# A minibinder on the strand and helix of a PPM-type phosphatase

Let's begin with the surface we are covering. On this PPM-type phosphatase domain-containing protein from Hypocreomycetidae, an exposed strand runs beside a helix, with loops nearby. Our 63-residue minibinder pairs its strand 4 with that strand and rests its helix 1 against the helix.

Here is the target: MRFKGGSTASVALLSTPTPTPFWHPSAHATLMVAHVGDTRAILCDTSTGLATPGLANSRAFGDIESKRIGVSAEPEMTRLDMTPAQFSFLVLCSDGVSGTLSDQEIVDIVKEAKTPDQGARDVVNLATEISTNGDNATCLVVRLGGWERRSEGGLGSLGTKEVRDMRRAEALDPRRGKR

And here is the starting binder: MFPFKSREEMIEQYREEGFEVEEDPEFPNIYTARRPEDSLYKIIFLFGDDDSNPVIFAAVAKS

This is the structural model for those sequences.
Amino acid sequence: MRFKGGSTASVALLSTPTPTPFWHPSAHATLMVAHVGDTRAILCDTSTGLATPGLANSRAFGDIESKRIGVSAEPEMTRLDMTPAQFSFLVLCSDGVSGTLSDQEIVDIVKEAKTPDQGARDVVNLATEISTNGDNATCLVVRLGGWERRSEGGLGSLGTKEVRDMRRAEALDPRRGKR
Amino acid sequence: MFPFKSREEMIEQYREEGFEVEEDPEFPNIYTARRPEDSLYKIIFLFGDDDSNPVIFAAVAKS
Repeated sequence: MRFKGGSTASVALLSTPTPTPFWHPSAHATLMVAHVGDTRAILCDTSTGLATPGLANSRAFGDIESKRIGVSAEPEMTRLDMTPAQFSFLVLCSDGVSGTLSDQEIVDIVKEAKTPDQGARDVVNLATEISTNGDNATCLVVRLGGWERRSEGGLGSLGTKEVRDMRRAEALDPRRGKR
Repeated sequence: MFPFKSREEMIEQYREEGFEVEEDPEFPNIYTARRPEDSLYKIIFLFGDDDSNPVIFAAVAKS
């Protein structure tokens, strides 16, 4: 009997050519991302402050068809060589996050967090507060070499702050924005 | 905004917020935080070996 179901996963592999940890500001690192399902990978560029969403999530084949026929979808692999401190952090997130918040909103939230865990919590909390359909939300934040400078590029977190504040206020209003 | 000075200080802050925090039994430096009243809200995080950078990554799931 074949199990009918989907798997949604991304795998991110970080490697360094030296013993330097990948989160150290001097580290050269290679990021490899394999997407399976509806997950999304987003980088924050340290110098510009822009979300870098060049890792498209295109693996959602409606797993039922692939598995029932005995053909599995191959994950799309993306490779990125990173120079020291080029990126401040990586976000992997589910559709419950990316379907609700833009890439730039997500990275701007994480820029304001003291630690990666607080960033992931803040993203999930806002996504679930805004969501009207109760989708589950999952967010992973990975510290990279530019972490300490995550708010220095461009407008820092201010580029989406007004929109994020307005969306949060509307979501928390029990009268659906009547006030 | 005040930087954590140690892993223990960060864990205590989670507990003060009402989380139960436990180290993973198989993997050192990995911790799970969850609230007793919300089994569908879970946080997993990895500490680095250097106390000055206490969290390398974290994953959060919420239903």

Every structure and binding outcome we discuss comes from computation, and none has been measured. Each round swaps one or two binder residues in the running best.

## Strand 4 and its surroundings

In round 1, we engineer V55->P into the binder, and the target is predicted to find it a tighter partner. In the loop before strand 4, valine touches target P116. Proline instead makes a backbone hydrogen bond to target R143, as does its neighbour P54, although binder K62 loses its bond to target N125. Proline restricts the backbone, so it may hold this loop ready for pairing. We carry it forward.

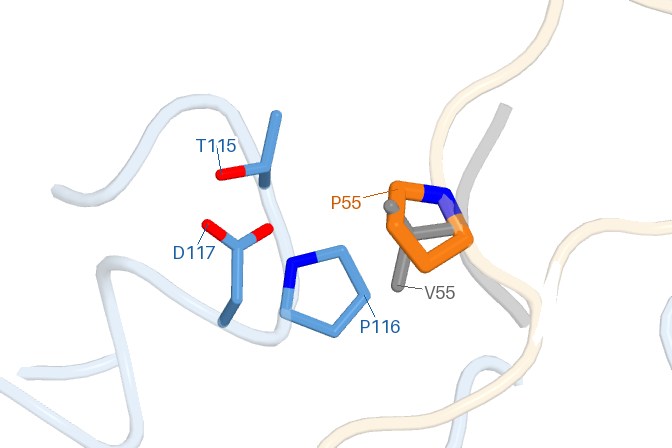
V55->P near target T115, P116 and D117, with the old side chain gray, the new one orange and target residues blue. Here and below, any dashes link polar atoms that lie close in one sampled model; the text goes by what most predictions agree on, which may be fewer bonds.

Round 2 brings F4->Y with A61->R, which probably binds far worse than the running best. Neither aromatic at loop position 4 keeps a lasting contact. On strand 4, A61 only grazes target A137 and T138, whereas arginine reaches T128 and pairs with A137's backbone. The binder moves, trading contacts with target K114 and T115 for W23. We keep neither swap.

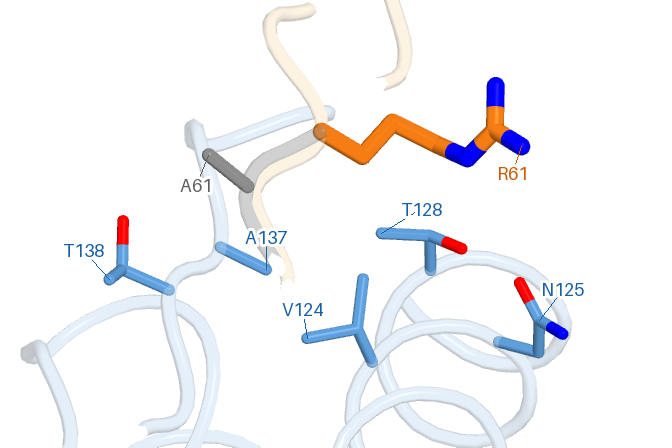
A61->R with target V124, N125, T128, A137 and T138.

The round 3 variant, F19->L with I56->A, may well bind far less tightly. In the binder's loop, leucine loses phenylalanine's contact with target R121. On strand 4, alanine keeps the contacts with target W23 and R143 but no longer reaches F22. Both smaller side chains cover less surface, and either could be responsible.

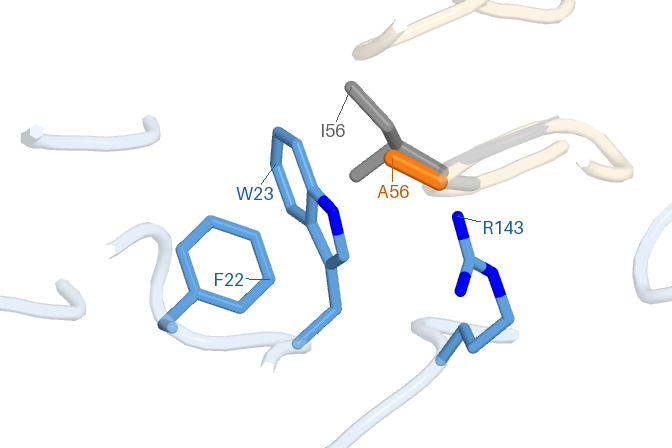
I56->A with target F22, W23 and R143.

In round 4, grafting A61->R alone onto the running best greatly loosens its predicted grip. Again arginine reaches target T128 and A137, and the binder's loops leave K114 and T115 for W23. So this swap is enough to reproduce round 2's setback. The long side chain seems to fit only by displacing the binder.

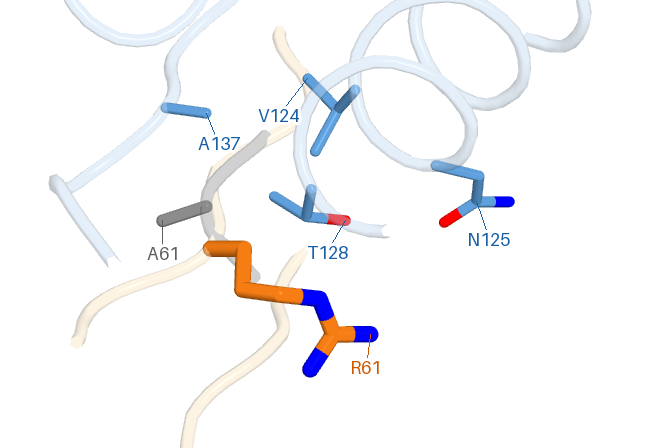
A61->R near target V124, N125, T128 and A137, with the old binder laid onto the new pose.

With N53->E and K62->V in round 5, the target is expected to find a tighter partner. In the binder's loop, asparagine only brushes target R143, while glutamate forms a salt bridge with it. At the end of strand 4, valine gives up lysine's contacts with target T128 but keeps V124 and the backbone pairing with A137. Charge pairing and valine's liking for strands could each help, and we carry both forward.

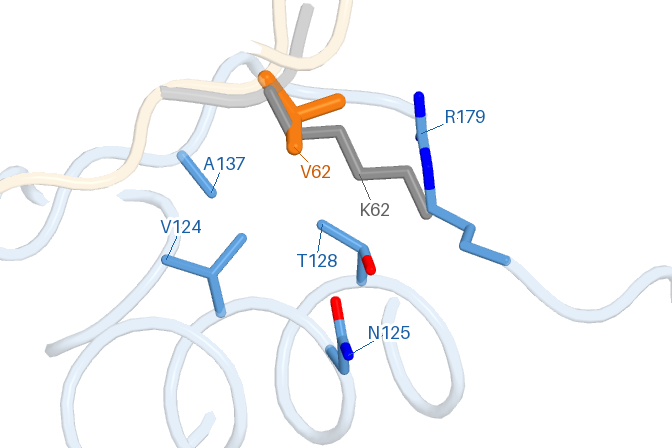
K62->V with target V124, N125, T128, A137 and R179.

## The target helix and the strand beside it

Relative to the running best, round 6's F19->Y probably binds about the same. Phenylalanine lies against target R121, and tyrosine, with its added hydroxyl, hydrogen-bonds to it. Binder Y14 also bonds to R121, and binder R35 no longer sits near that like charge. These attractive changes bring no clear gain, so F19 stays.

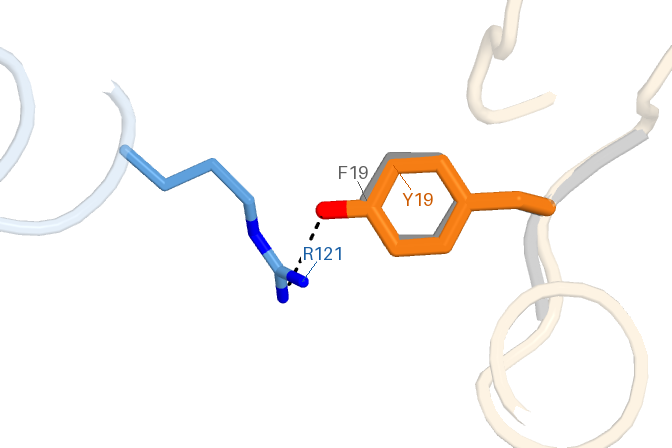
F19->Y beside target R121.

Round 7's variant, V60->I with A61->P, may well bind far less tightly, and it has no reliable placement on the target. Binder V60 had nestled against target A120, R121 and V124 while pairing with C139. Isoleucine could crowd that spot, and proline, lacking a backbone NH, could disrupt strand 4. We can't separate the two.

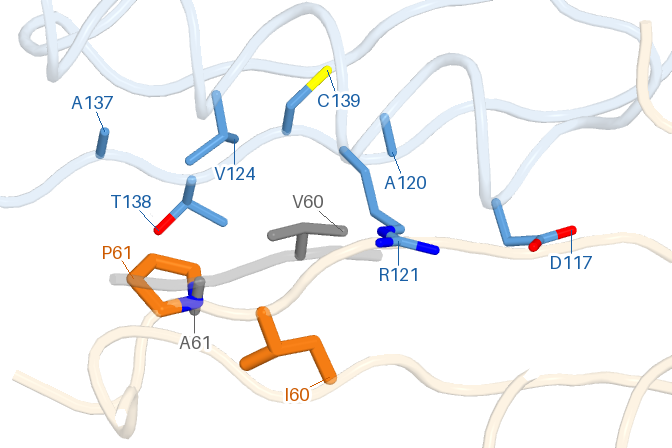
V60->I and A61->P laid onto the earlier design's pose, with target D117, A120, R121, V124, A137, T138 and C139.

Grafting Y14->H onto helix 1 in round 8 loosens the modelled grip. Tyrosine hydrogen-bonds to target D117 and leans against both D117 and R121. Histidine keeps only the hydrogen bond, suggesting that this bond alone cannot replace what the larger ring provides.

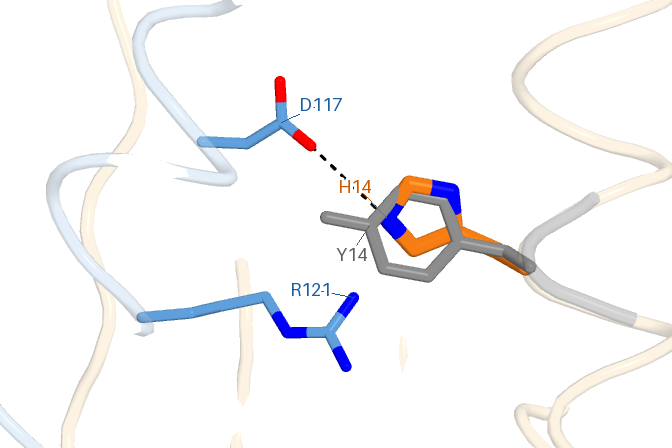
Y14->H with target D117 and R121.

If we introduce E17->K and I43->W in round 9, the target is predicted to find a far looser partner, with no dependable binding position. E17, on binder helix 1, had formed a salt bridge with target R121, which I43 on strand 3 also touched. Lysine would bring a like charge, and tryptophan much more bulk. Either could spoil the fit.

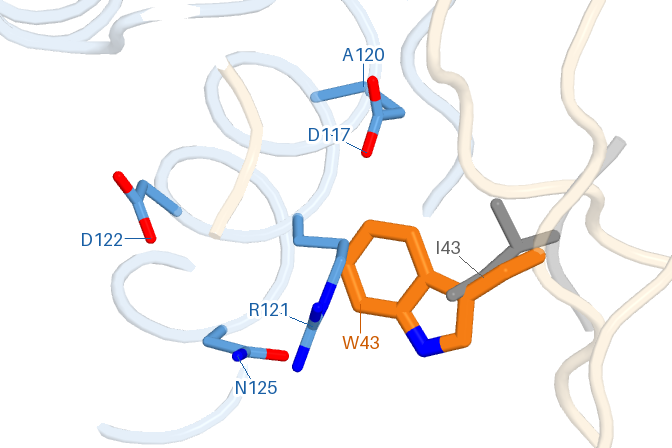
I43->W laid onto the earlier design's pose, with target D117, A120, R121, D122 and N125.

## The binder's termini and central contacts

Round 10's V62->I probably binds much as the running best does. Isoleucine preserves valine's contact with target V124 and pairing with A137, and also reaches T128. This strand end apparently accepts either branched hydrophobic residue. We stay with valine.

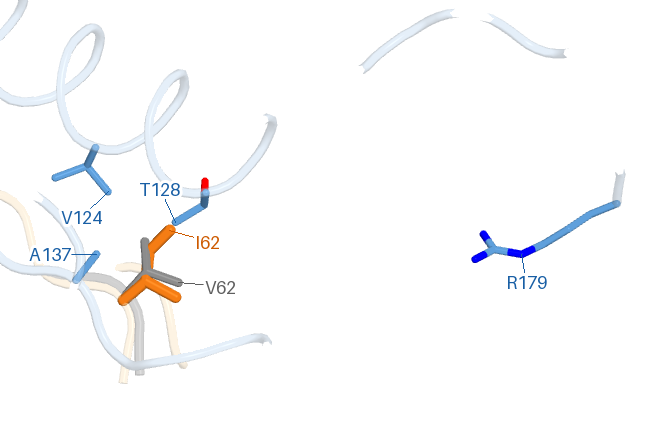
V62->I with target V124, T128, A137 and R179.

The round 11 variant, M1->H with Y14->R, may well bind as tightly as the running best. The binder's first residue keeps its backbone bond to target E148. Arginine replaces tyrosine's contacts with a salt bridge to target D117 and a hydrogen bond to T115, but sits near positively charged R121, and binder M10 loses D117. Gains and losses may cancel, though the paired swap leaves that uncertain. Neither is kept.

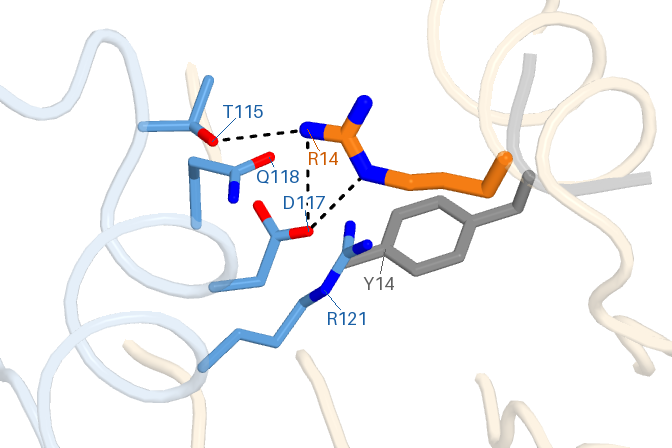
Y14->R with target T115, D117, Q118 and R121.

In round 12, grafting on Y41->H and F57->L sharply weakens the computed grip. Y41, on binder strand 3, by now touches and hydrogen-bonds to target N125, which histidine scarcely reaches. F57 covers target L140 and V142, whereas leucine meets W23 and pairs with R143, previously I56's partner. That suggests strand 4 has slipped, and the binder's N-terminus loses contacts too. We can't assign this to one swap.

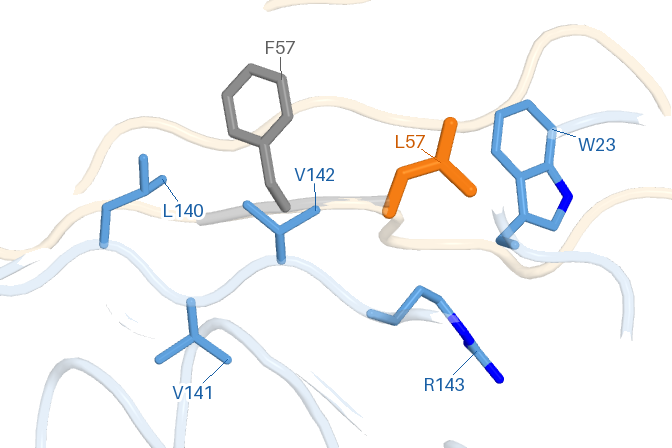
F57->L with target W23, L140, V141, V142 and R143.

Given F2->V and F19->Y in round 13, the target is expected to find an essentially unchanged partner. Binder F2 rests on target T115, while valine just skims K114, and binder M1 moves from E148 to target residues 112 to 114. Tyrosine here simply lies against R121, as phenylalanine does. The N-terminus seems able to settle in different ways, and the running best stands.

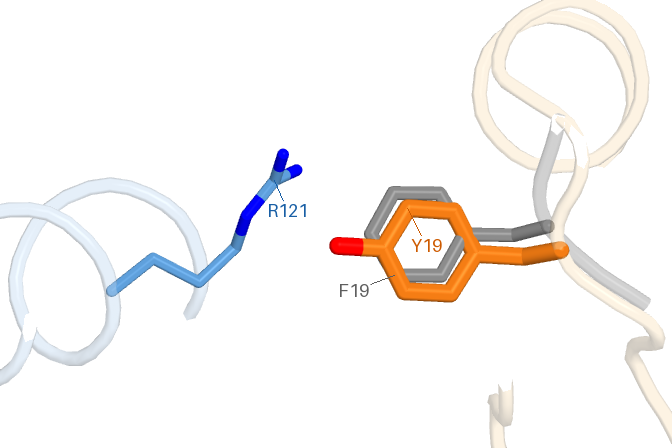
F19->Y with target R121.

## Strand 4's side chains and the flanking contacts

Relative to the running best, A59->M in round 14 probably binds about equally well. Alanine on strand 4 touches target L140, and flexible methionine extends to T138 as well. There appears to be room here but little reward for filling it, so we keep alanine.

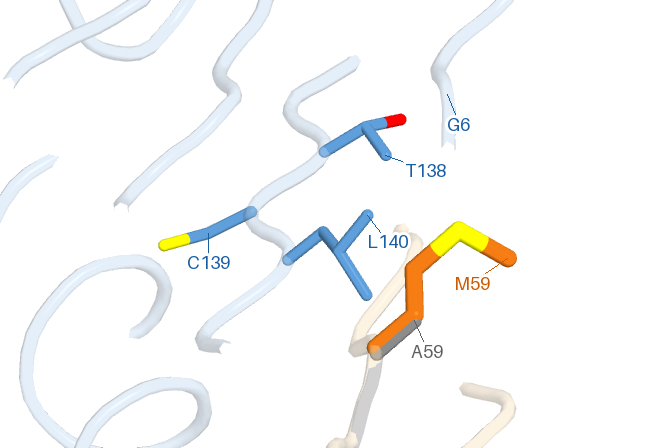
A59->M with target G6, T138, C139 and L140.

Round 15's variant, E53->K with F57->E, may well bind far more weakly, and its position on the target becomes uncertain. Lysine puts a positive charge where glutamate had paired with target R143. Glutamate at 57 puts a charge where phenylalanine had covered hydrophobic L140 and V142. Both are plausible causes.

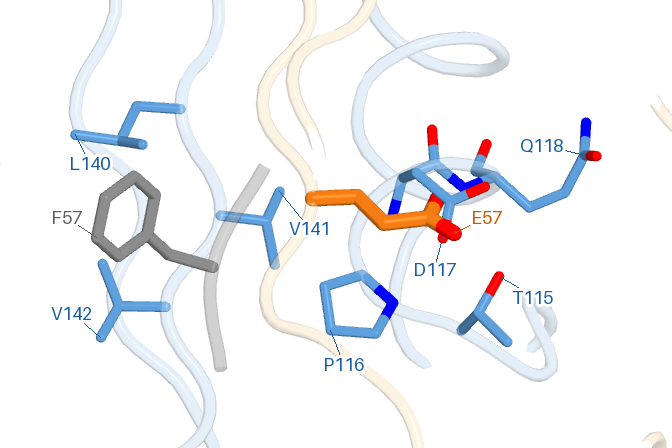
F57->E laid onto the earlier design's pose, with target T115, P116, D117, Q118, L140, V141 and V142.

Grafting M1->Y onto the running best in round 16 loosens its predicted grip. The terminal residue's backbone bond to target E148 survives, and binder P3 even gains contact with T115. The contacts don't explain this loss.

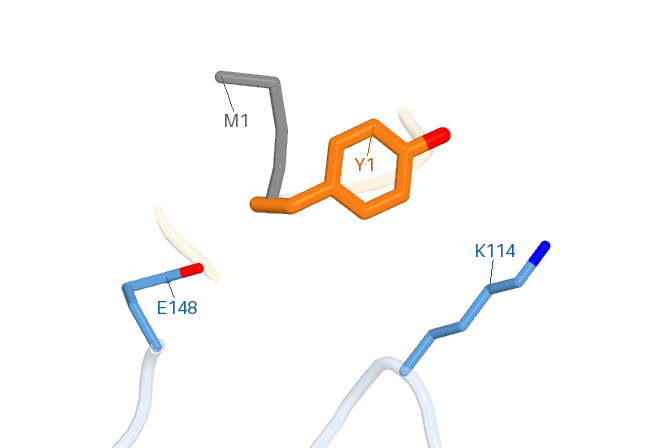
M1->Y with target K114 and E148.

If E17->A goes into the binder in round 17, the target is predicted to find a far looser partner, and no trustworthy placement emerges. Alanine removes helix 1's salt bridge to target R121. Since this swap comes alone, we can infer that the glutamate is an important anchor. Its loss could also account for round 9, though I43->W remains untested by itself.

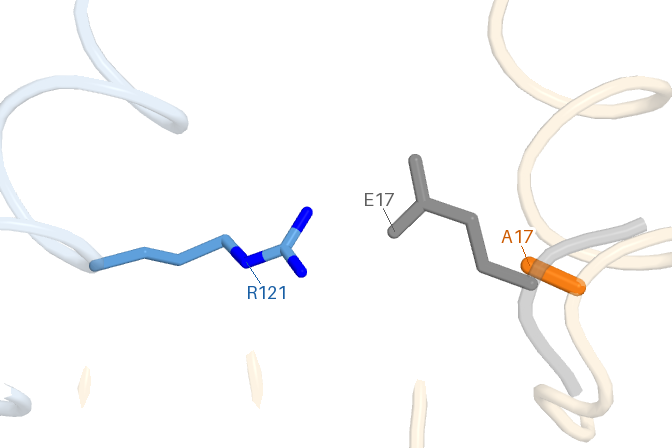
E17->A laid onto the earlier design's pose, beside target R121.

## What this surface wants

The best design overall is round 5's, carrying V55->P, N53->E and K62->V. It is predicted to bind far better than the start, with a confidently modelled interface.

Here is its sequence: MFPFKSREEMIEQYREEGFEVEEDPEFPNIYTARRPEDSLYKIIFLFGDDDSEPPIFAAVAVS

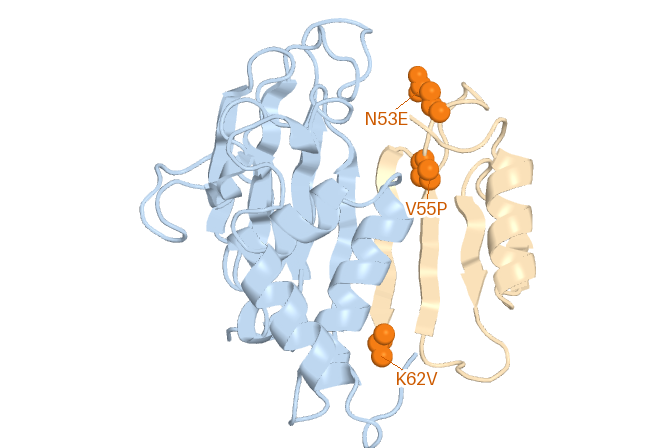
The final complex, with the target pale blue, the binder pale orange and side chains that differ from the start as orange spheres.

So what do the predictions favor? They favor a binder strand paired with the target's backbone from A137 to R143, entered through proline at 55. They favor glutamate at binder position 17 facing target R121, with tyrosine at 14 over D117 and R121 and an aromatic ring at 19.

With less certainty, because these were changed in pairs, they favor glutamate at 53 facing target R143 and valine at 62, where isoleucine does as well. The same caution applies to keeping I56 against target F22 and W23, F57 over L140 and V142, V60 and I43 against the target helix, and Y41 by N125.

The predictions argue against losing the acid at 17, arginine in place of the small alanine at 61, histidine at 14 and tyrosine at 1. Proline within strand 4, charge at 57 and lysine facing either target arginine are also suspect. Extra contacts at 19, 59 and 62 bring no clear computed gain, so the priority is to preserve the strand pairing and complement the target's charges.